Side-chain changes in a minibinder against a Salinicola DUF3077 protein

The target is a DUF3077 domain-containing protein from Salinicola, possibly a single domain of it. The site is largely helical, with hydrophobic side chains set among polar and charged ones.

Target sequence: MSQNITQPSIITLMRAADFEQISLVTTTRTFSICMNHNSAIAFGLEAAISRAVDAGECDGNTLQQMHAGAQLLAERLRQQARDMEELTGTLAALQSKARSHE

Starting minibinder, 91 residues: MSPEERERRLRRLRRLIDEKGREELERLKRILDSGGLPEKAEAFLRIAEWFIGEAEEAVSLRPTPQFLDFAEQYLEFAIEFLREFRRRFVR

Co-folded model of the target and the binder:
Amino acid sequence: MSQNITQPSIITLMRAADFEQISLVTTTRTFSICMNHNSAIAFGLEAAISRAVDAGECDGNTLQQMHAGAQLLAERLRQQARDMEELTGTLAALQSKARSHE
Amino acid sequence: MSPEERERRLRRLRRLIDEKGREELERLKRILDSGGLPEKAEAFLRIAEWFIGEAEEAVSLRPTPQFLDFAEQYLEFAIEFLREFRRRFVR
């Protein structure tokens, strides 16, 4: 199934799978891969913009491509920030549960 | 990496994503849809599908070798969840 606005986050799915210990390692590694992926997108975008600034011009096709890249990056970051907030809540809940059993 | 080597690697990786990822996922979804499996079984396939989608996005258009590395990592996770689904719930 592809992701859409009604699709649960990857964090919710991992909790449903009861994959807790492996899910935490997989989740943190997933965020790492996603951040490096975003960094590569941002680097390519910055390089393209820098060339256009140095040249003092940018044709419309190149501008459209840079705009699409920026939109993709923004969408990815927004989604991943929401996923990170959900992970934070999950970890806080686990921490609270552990202390209540002391 | 030469342009020719990059293009061959991209074609191979796209084929792997399709065959080991998307096609295998669809096969396992048919097993899930036949019923009788616990609710968590579906979660494994949805996680695998999530990773397959990320891999497909990473190889869209003309990715750099770094994007190919990302796609391979996403596919590896997807394959892991598909394998776990088979191990736990099939047969």
């Amino acid at each position: 199934m592809s992701q859409n606005i009604t699709q649960p986050s990857i964090i919710t799915l991992m909790r449903a799978a009861d994959f807790e210990q492996i899910s935490l390692v997989t989740t943190t590694r997933t965020f790492s891969i996603c951040m490096n992926h975003n960094s590569a997108i941002a680097f390519g975008l910055e390089a393209a913009i820098s060339r256009a600034v140095d040249a003092g011009e940018c044709d419309g096709n190149t501008l459209q491509q840079m705009h699409a890249g920026a939109q993709l990056l923004a969408e990815r970051l927004r989604q991943q920030a929401r996923d990170m907030e959900e992970l934070t809540g999950t970890l806080a809940a686990l921490q609270s549960k552990a202390r209540s059993h002391e | 990496m030469s342009p020719e080597e990059r293009e061959r690697r991209l074609r191979r990786l796209r084929r792997l994503i399709d065959e080991k990822g998307r096609e295998e996922l669809e096969r396992l979804k048919r097993i899930l849809d036949s019923g009788g499996l616990p609710e968590k079984a579906e979660a494994f396939l949805r996680i695998a599908e999530w990773f397959i989608g990320e891999a497909e996005e990473a190889v869209s258009l003309r990715p750099t070798p770094q994007f190919l590395d990302f796609a391979e990592q996403y596919l590896e996770f997807a394959i892991e969840f598909l394998r776990e689904f088979r191990r736990r719930f099939v047969r």

The starting binder meets the site through helices 2 and 3. Both lay aromatic side chains against it, and helix 2 adds salt bridges to target Asp18 and Arg76. The structures and the effect of every mutation are inferred from computation rather than measured. Each mutant is made from, and compared with, the best design so far, called the template.

1. The Phe67→Tyr mutant is predicted to be a weaker binder than the template. In helix 3, Phe67 rests against target His37, Ala40 and Ile41, whereas the mutant cannot be placed reliably on the target. The added hydroxyl may be costly to bury on this partly nonpolar patch.

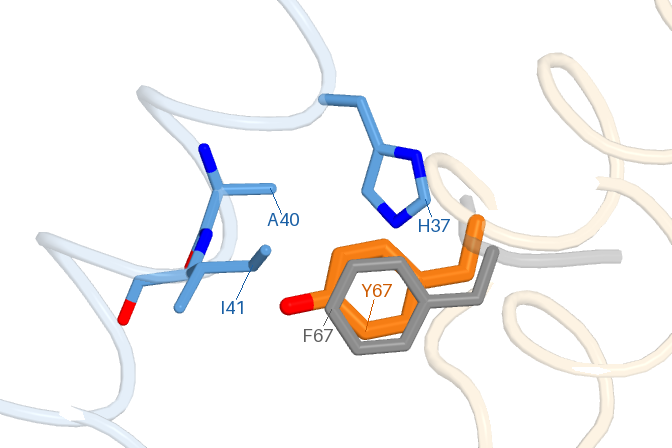
Phe67→Tyr, with the old side chain in gray, the new one in orange, and target His37, Ala40 and Ile41 in blue. Each close-up shows one of several predicted models, with close polar atoms joined by dashes; a bond that most other predictions lack is treated as absent in the text.

2. The computed affinity conferred by Phe67→Thr trails that of the template. No dependable model of the complex emerges. Threonine is short and polar, and probably cannot cover the surface that the phenyl ring spans from target His37 to Ile41.

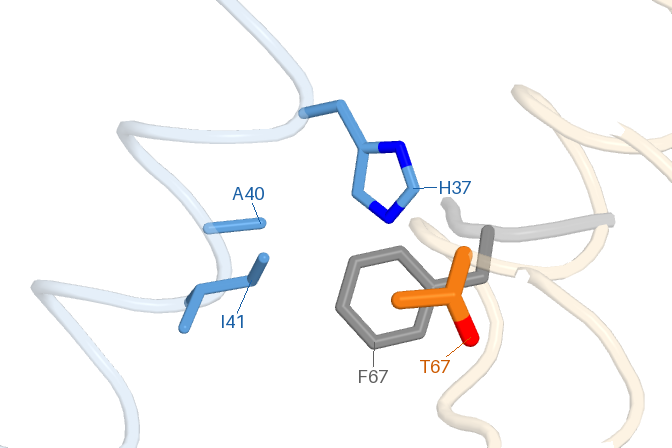
Phe67→Thr beside target His37, Ala40 and Ile41.

3. With Phe67→Leu in place, the target is expected to be engaged less well than by the template. The binding mode is again uncertain. Leucine keeps the nonpolar character but loses the ring, so the substitutions together suggest a preference for a flat, unsubstituted aromatic side chain. Phe67 stays.

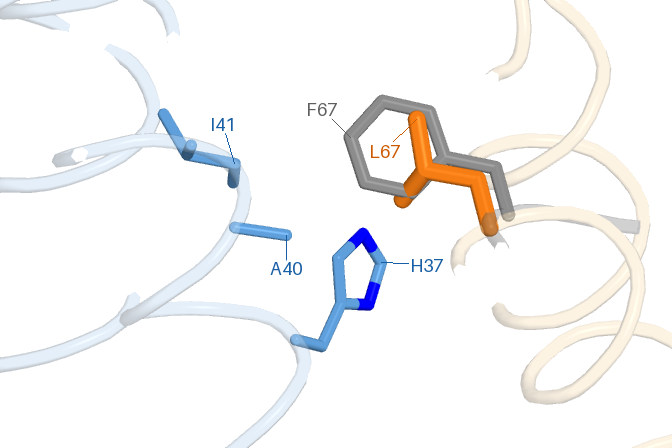
Phe67→Leu with target His37, Ala40 and Ile41.

4. The Phe70→Val mutant is a stronger predicted binder than the template, and replaces it. In helix 3, Phe70 touches target Ile33, Asn36 and His37; valine gives up Ile33, and the binder shifts. Binder Lys40 gains packing with target Ala17, binder Gln66 with target Ala40, and binder Tyr74 with target His37. Tyr74 leaves target Cys34, and binder Glu57 loses its salt bridge to target Arg76. The smaller side chain may let the helices settle more favorably.

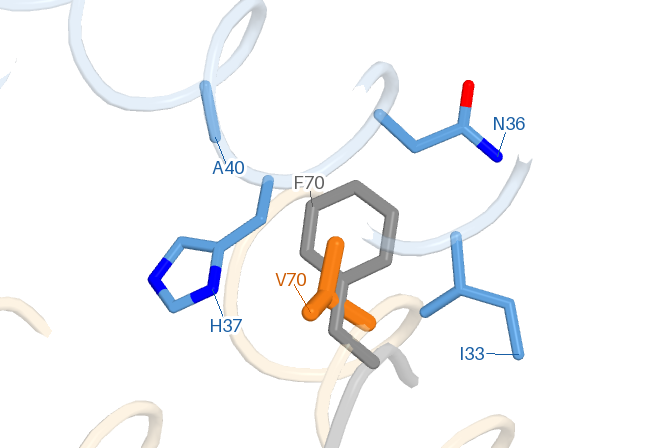
Phe70→Val near target Ile33, Asn36, His37 and Ala40.

5. The modelled affinity with Phe44→Tyr falls below that of the template. Either ring lies against target Ala17 from helix 2, so the contacts do not explain the decline. A poorly accommodated hydroxyl is one possibility.

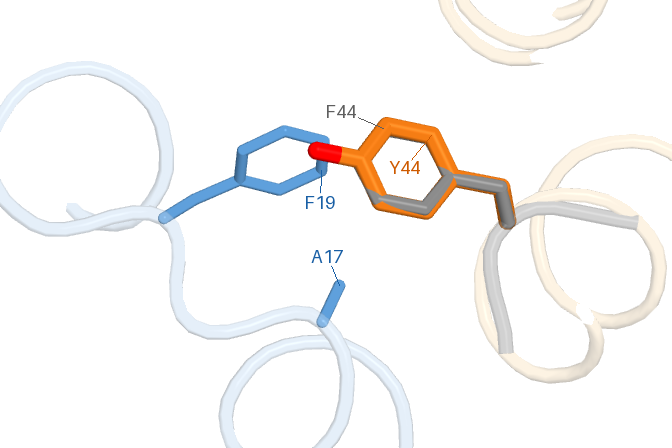
Phe44→Tyr beside target Ala17 and Phe19.

6. With Tyr74→His in place, predicted engagement is far worse than with the template. Tyr74, in helix 3, lies against target Ile33 and His37 and hydrogen-bonds to the latter; the mutant has no trustworthy bound arrangement. Histidine is also aromatic and polar, but may be too short to supply both the packing and the bond.

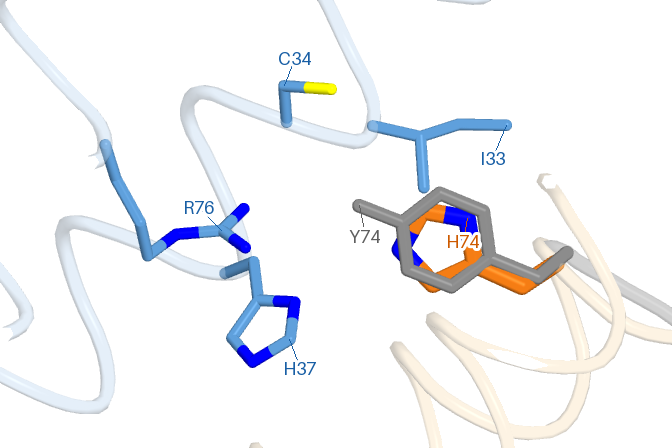
Tyr74→His with target Ile33, Cys34, His37 and Arg76.

7. The Lys29→Glu/Ile47→Met mutant is computed to be a far weaker binder than the template. Binder position 29, in helix 1, makes no persistent target contact in either form. In helix 2, Met47 keeps the hydrophobic contacts of isoleucine with target Ile10, Leu13 and Met14. Binder Gln73 even gains a hydrogen bond to target Asn36, and binder Glu80 a salt bridge to target Arg29. These contacts do not account for the loss, which could stem from the charge reversal, the more flexible methionine, or both.

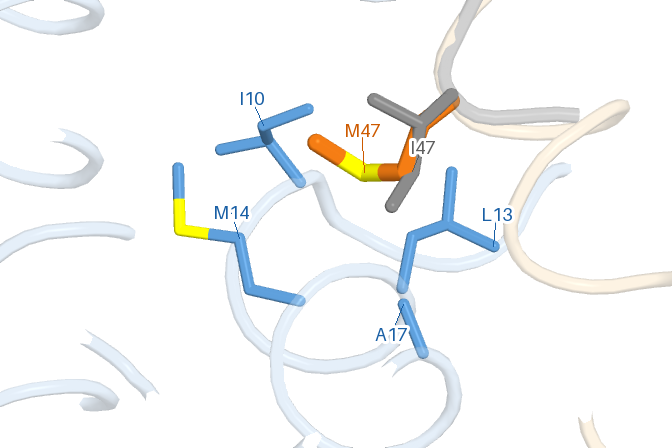
Ile47→Met among target Ile10, Leu13, Met14 and Ala17.

8. The predicted affinity conferred by Trp50→Thr lies far below that of the template. Trp50, in helix 2, leans on target Ile10, while the mutant's position on the target is unresolved. Replacing the indole with a small polar group probably removes needed hydrophobic surface, and threonine is also a poor helix former.

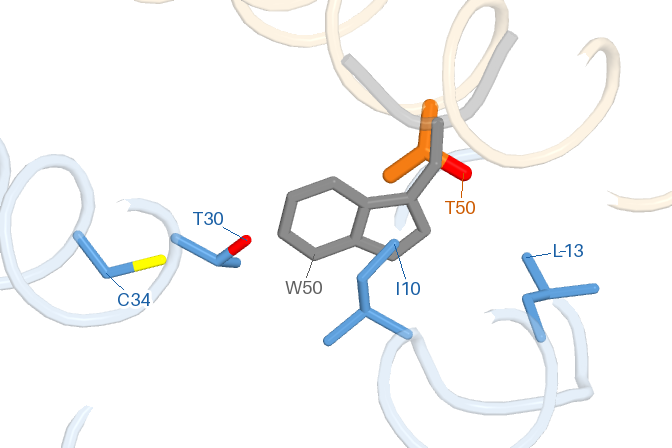
Trp50→Thr near target Ile10, Leu13, Thr30 and Cys34.

9. With Phe77→Leu in place, the target is predicted to be engaged better than by the template, and the mutation is carried forward. From helix 3, Phe77 reaches target Thr26, Arg29 and Ile33, but leucine keeps only Ile33. Lost contacts alone do not explain a gain; a smaller, helix-favoring side chain may fit with less crowding.

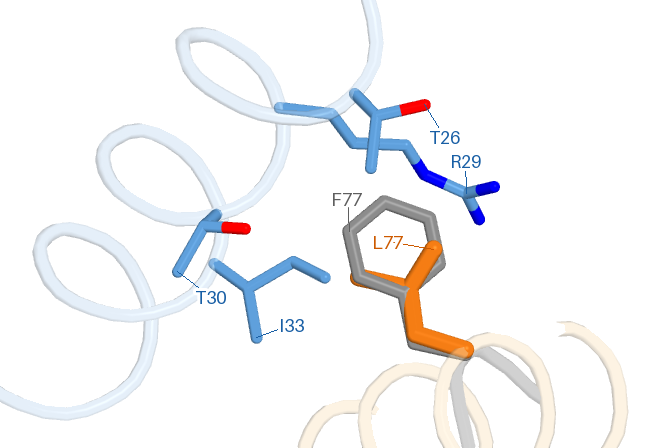
Phe77→Leu beside target Thr26, Arg29, Thr30 and Ile33.

10. The Ile47→His/Gln73→Glu mutant is expected to bind far more weakly than the template. His47 leaves target Ile10, touches target Leu13, Met14, Ala17 and Ile22, and hydrogen-bonds to the backbone of Leu13 and Met14. In helix 3, Glu73 stays on target Ile33 and adds a hydrogen bond to target Asn36, while binder Leu77 gains target Thr30. However, binder Phe44 and Arg46 lose their packing with target Ala17 and Leu13, respectively, and binder Glu54 its salt bridge to target Arg76. A polar ring on a hydrophobic patch may unsettle helix 2, although neither mutation is tested alone.

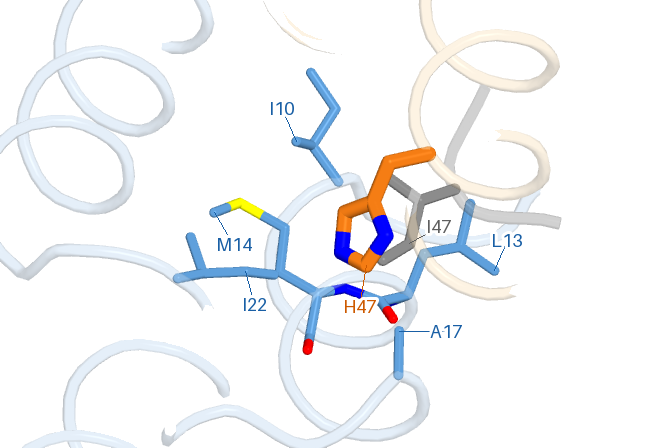
Ile47→His among target Ile10, Leu13, Met14, Ala17 and Ile22.

11. The computed affinity with Phe44→Met/Arg46→Phe trails that of the template by a wide margin. In helix 2, Met44 only grazes target Ala17, where the ring had rested. Arg46 lies along target Pro8 and Leu13, whereas Phe46 retains only Leu13. Binder Gln73 gains a hydrogen bond to target Asn36. Thinner packing or the lost charge may matter, but the mutations' effects cannot be separated.

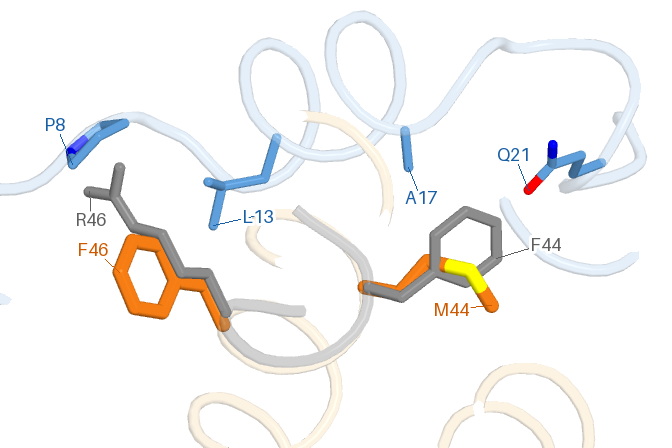
Phe44→Met/Arg46→Phe with target Pro8, Leu13, Ala17 and Gln21.

12. With Ile79→Arg in place, modelled engagement is far poorer than with the template. Ile79, in helix 3, has no consistent contact with the target, yet the mutant yields no reliable complex. The effect is presumably indirect, perhaps because a long, charged side chain disturbs packing between the binder's own helices.

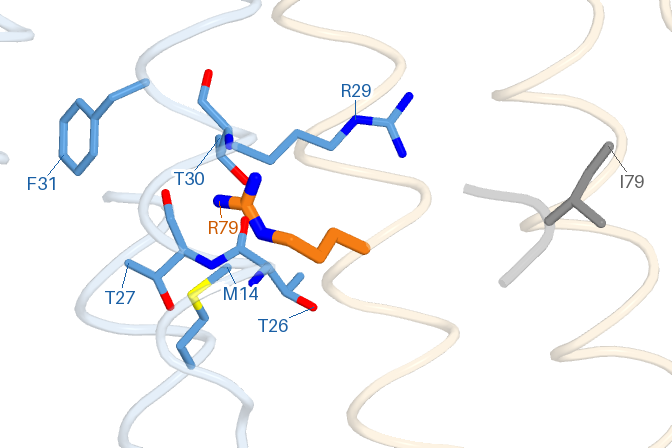
Ile79→Arg, laid onto the template's pose, with target Met14, Thr26, Arg29, Thr30 and Phe31.

13. The Tyr74→Met mutant is a far weaker predicted binder than the template. Its placement is too uncertain to assign contacts. Methionine offers nonpolar surface, but has neither the rigid ring that meets target Ile33 and His37 nor a hydroxyl for hydrogen bonding, and either absence could matter.

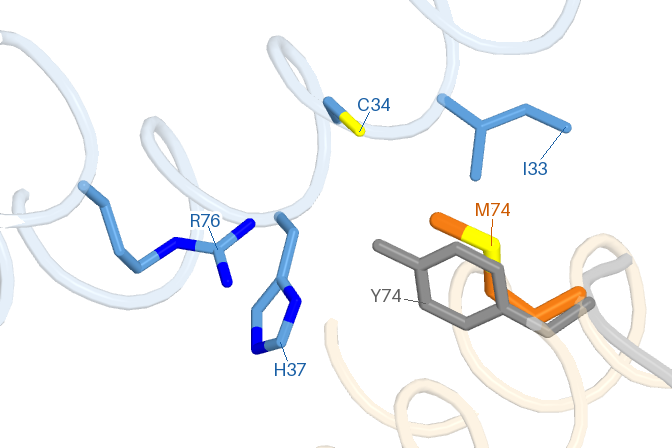
Tyr74→Met near target Ile33, Cys34, His37 and Arg76.

14. The expected affinity conferred by Glu54→Asp falls far short of the template's. Glu54, in helix 2, forms a salt bridge with target Arg76, whereas aspartate holds no lasting target contact. Because the charge is unchanged, the likely cause is the reach lost with one methylene group. A new hydrogen bond from binder Gln73 to target Asn36 does not compensate.

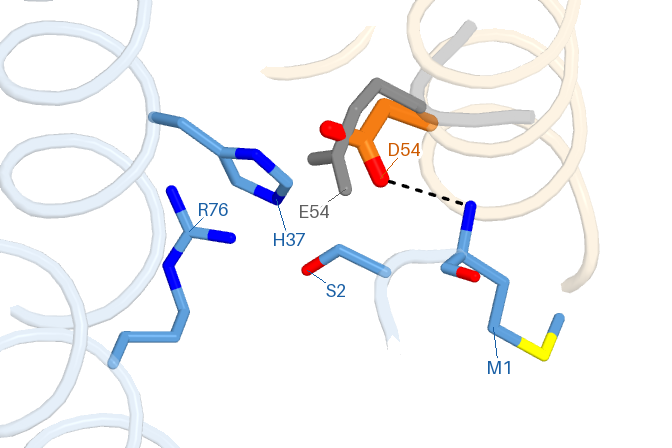
Glu54→Asp with target Met1, Ser2, His37 and Arg76.

15. With Trp50→Phe in place, the target is computed to be engaged far less well than by the template. Phenylalanine still touches target Ile10, so the contacts leave the drop unexplained. Taken with the threonine mutant, this suggests that the size or shape of the indole matters beyond its being aromatic.

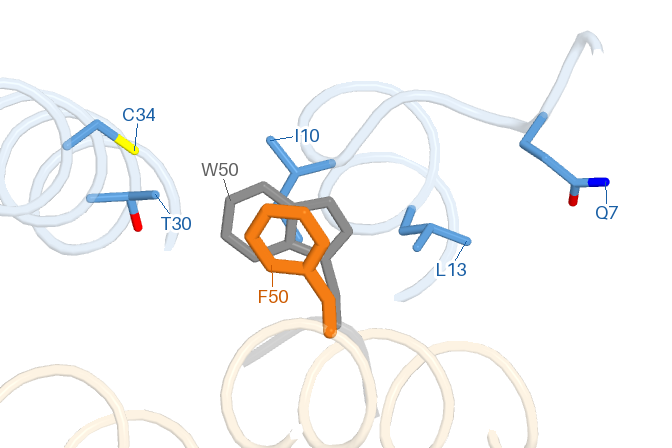
Trp50→Phe among target Gln7, Ile10, Leu13, Thr30 and Cys34.

16. The Tyr74→Leu mutant is predicted to bind far more weakly than the template. As with histidine and methionine here, no well-defined binding mode results. The surface at target Ile33 and His37 appears to favor tyrosine's combination of a ring and a far-reaching hydroxyl.

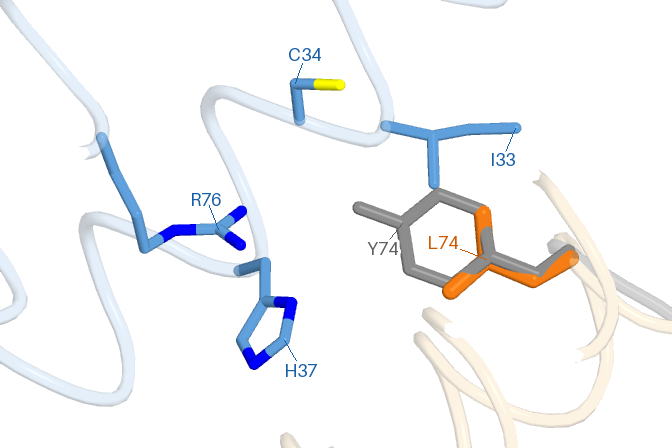
Tyr74→Leu beside target Ile33, Cys34, His37 and Arg76.

17. The modelled affinity conferred by Lys29→Arg/Arg62→Trp exceeds that of the template, and both mutations are kept. Binder position 29 still makes no sustained target contact. Nor does Arg62, in the loop before helix 3, but Trp62 spreads over target Ile41, Gly44, Leu45, Gln65 and Gly69, where the glycines plausibly leave room for a broad ring. Binder Glu57 also gains packing with target Leu72, and binder Tyr74 a hydrogen bond to target Arg76. The contacts suggest a role for the tryptophan, but the gain can be assigned only to the pair.

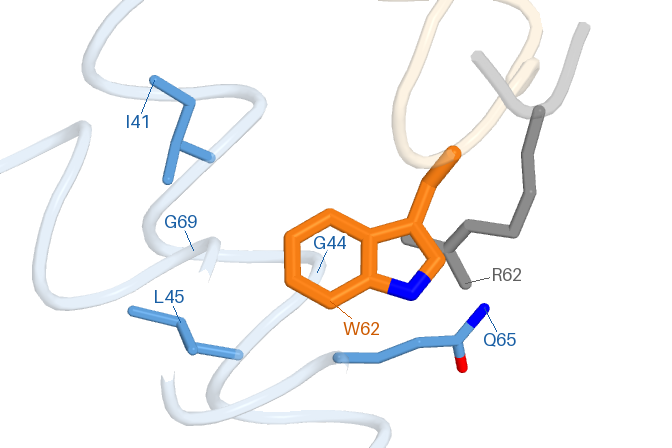
Arg62→Trp with target Ile41, Gly44, Leu45, Gln65 and Gly69.

18. With Ser34→Glu/Phe44→Val in place, the target is predicted to be engaged about as well as by the template, which is retained. Binder position 34, in helix 1, has no stable target contact before or after, and Val44 only brushes target Ala17, against which phenylalanine had lain. The ring may be dispensable, unless the glutamate offsets its loss.

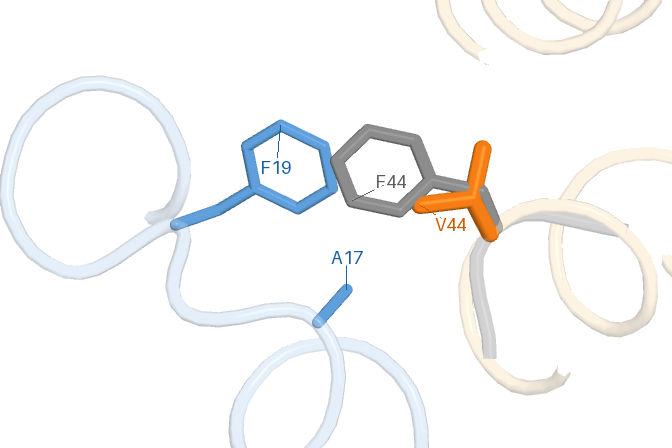
Phe44→Val near target Ala17 and Phe19.

The best design overall carries Lys29→Arg/Arg62→Trp/Phe70→Val/Phe77→Leu. It is predicted to bind far better than the starting design, and its interface is modelled with confidence.

Final sequence: MSPEERERRLRRLRRLIDEKGREELERLRRILDSGGLPEKAEAFLRIAEWFIGEAEEAVSLWPTPQFLDVAEQYLELAIEFLREFRRRFVR

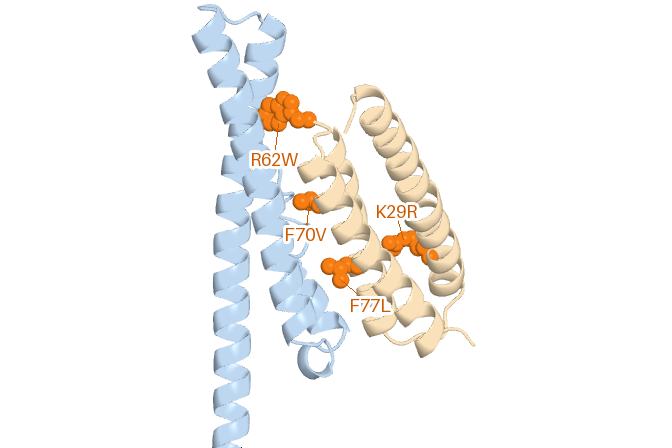
The final complex, with the target in pale blue, the binder in pale orange, and side chains that differ from the start as orange spheres.

On binder helix 2, the predictions favor the large indole of Trp50 against target Ile10 and Thr30, and an acid at position 54 long enough to reach target Arg76. Hydrophobic Ile47 covers target Ile10, Leu13 and Met14, and binder Arg46 lies along target Pro8 and Leu13, although both are varied only in double mutants. The same caution applies to binder Trp62, which extends the interface to the patch around target Gly44 and Gly69.

On helix 3, the predictions favor Phe67 against target His37, Ala40 and Ile41, and Tyr74 resting on target Ile33 while hydrogen-bonding to target His37 and Arg76. Beside these rings, binder positions 70 and 77 do better with valine and leucine, respectively, than with phenylalanine. The predictions argue against shrinking binder residues 50, 54, 67 or 74, adding a hydroxyl to the ring at 44 or 67, and placing arginine at 79. Extra polar contacts are no assurance of improvement: every mutant that gains a hydrogen bond from binder position 73 to target Asn36 is nonetheless predicted to bind far more weakly.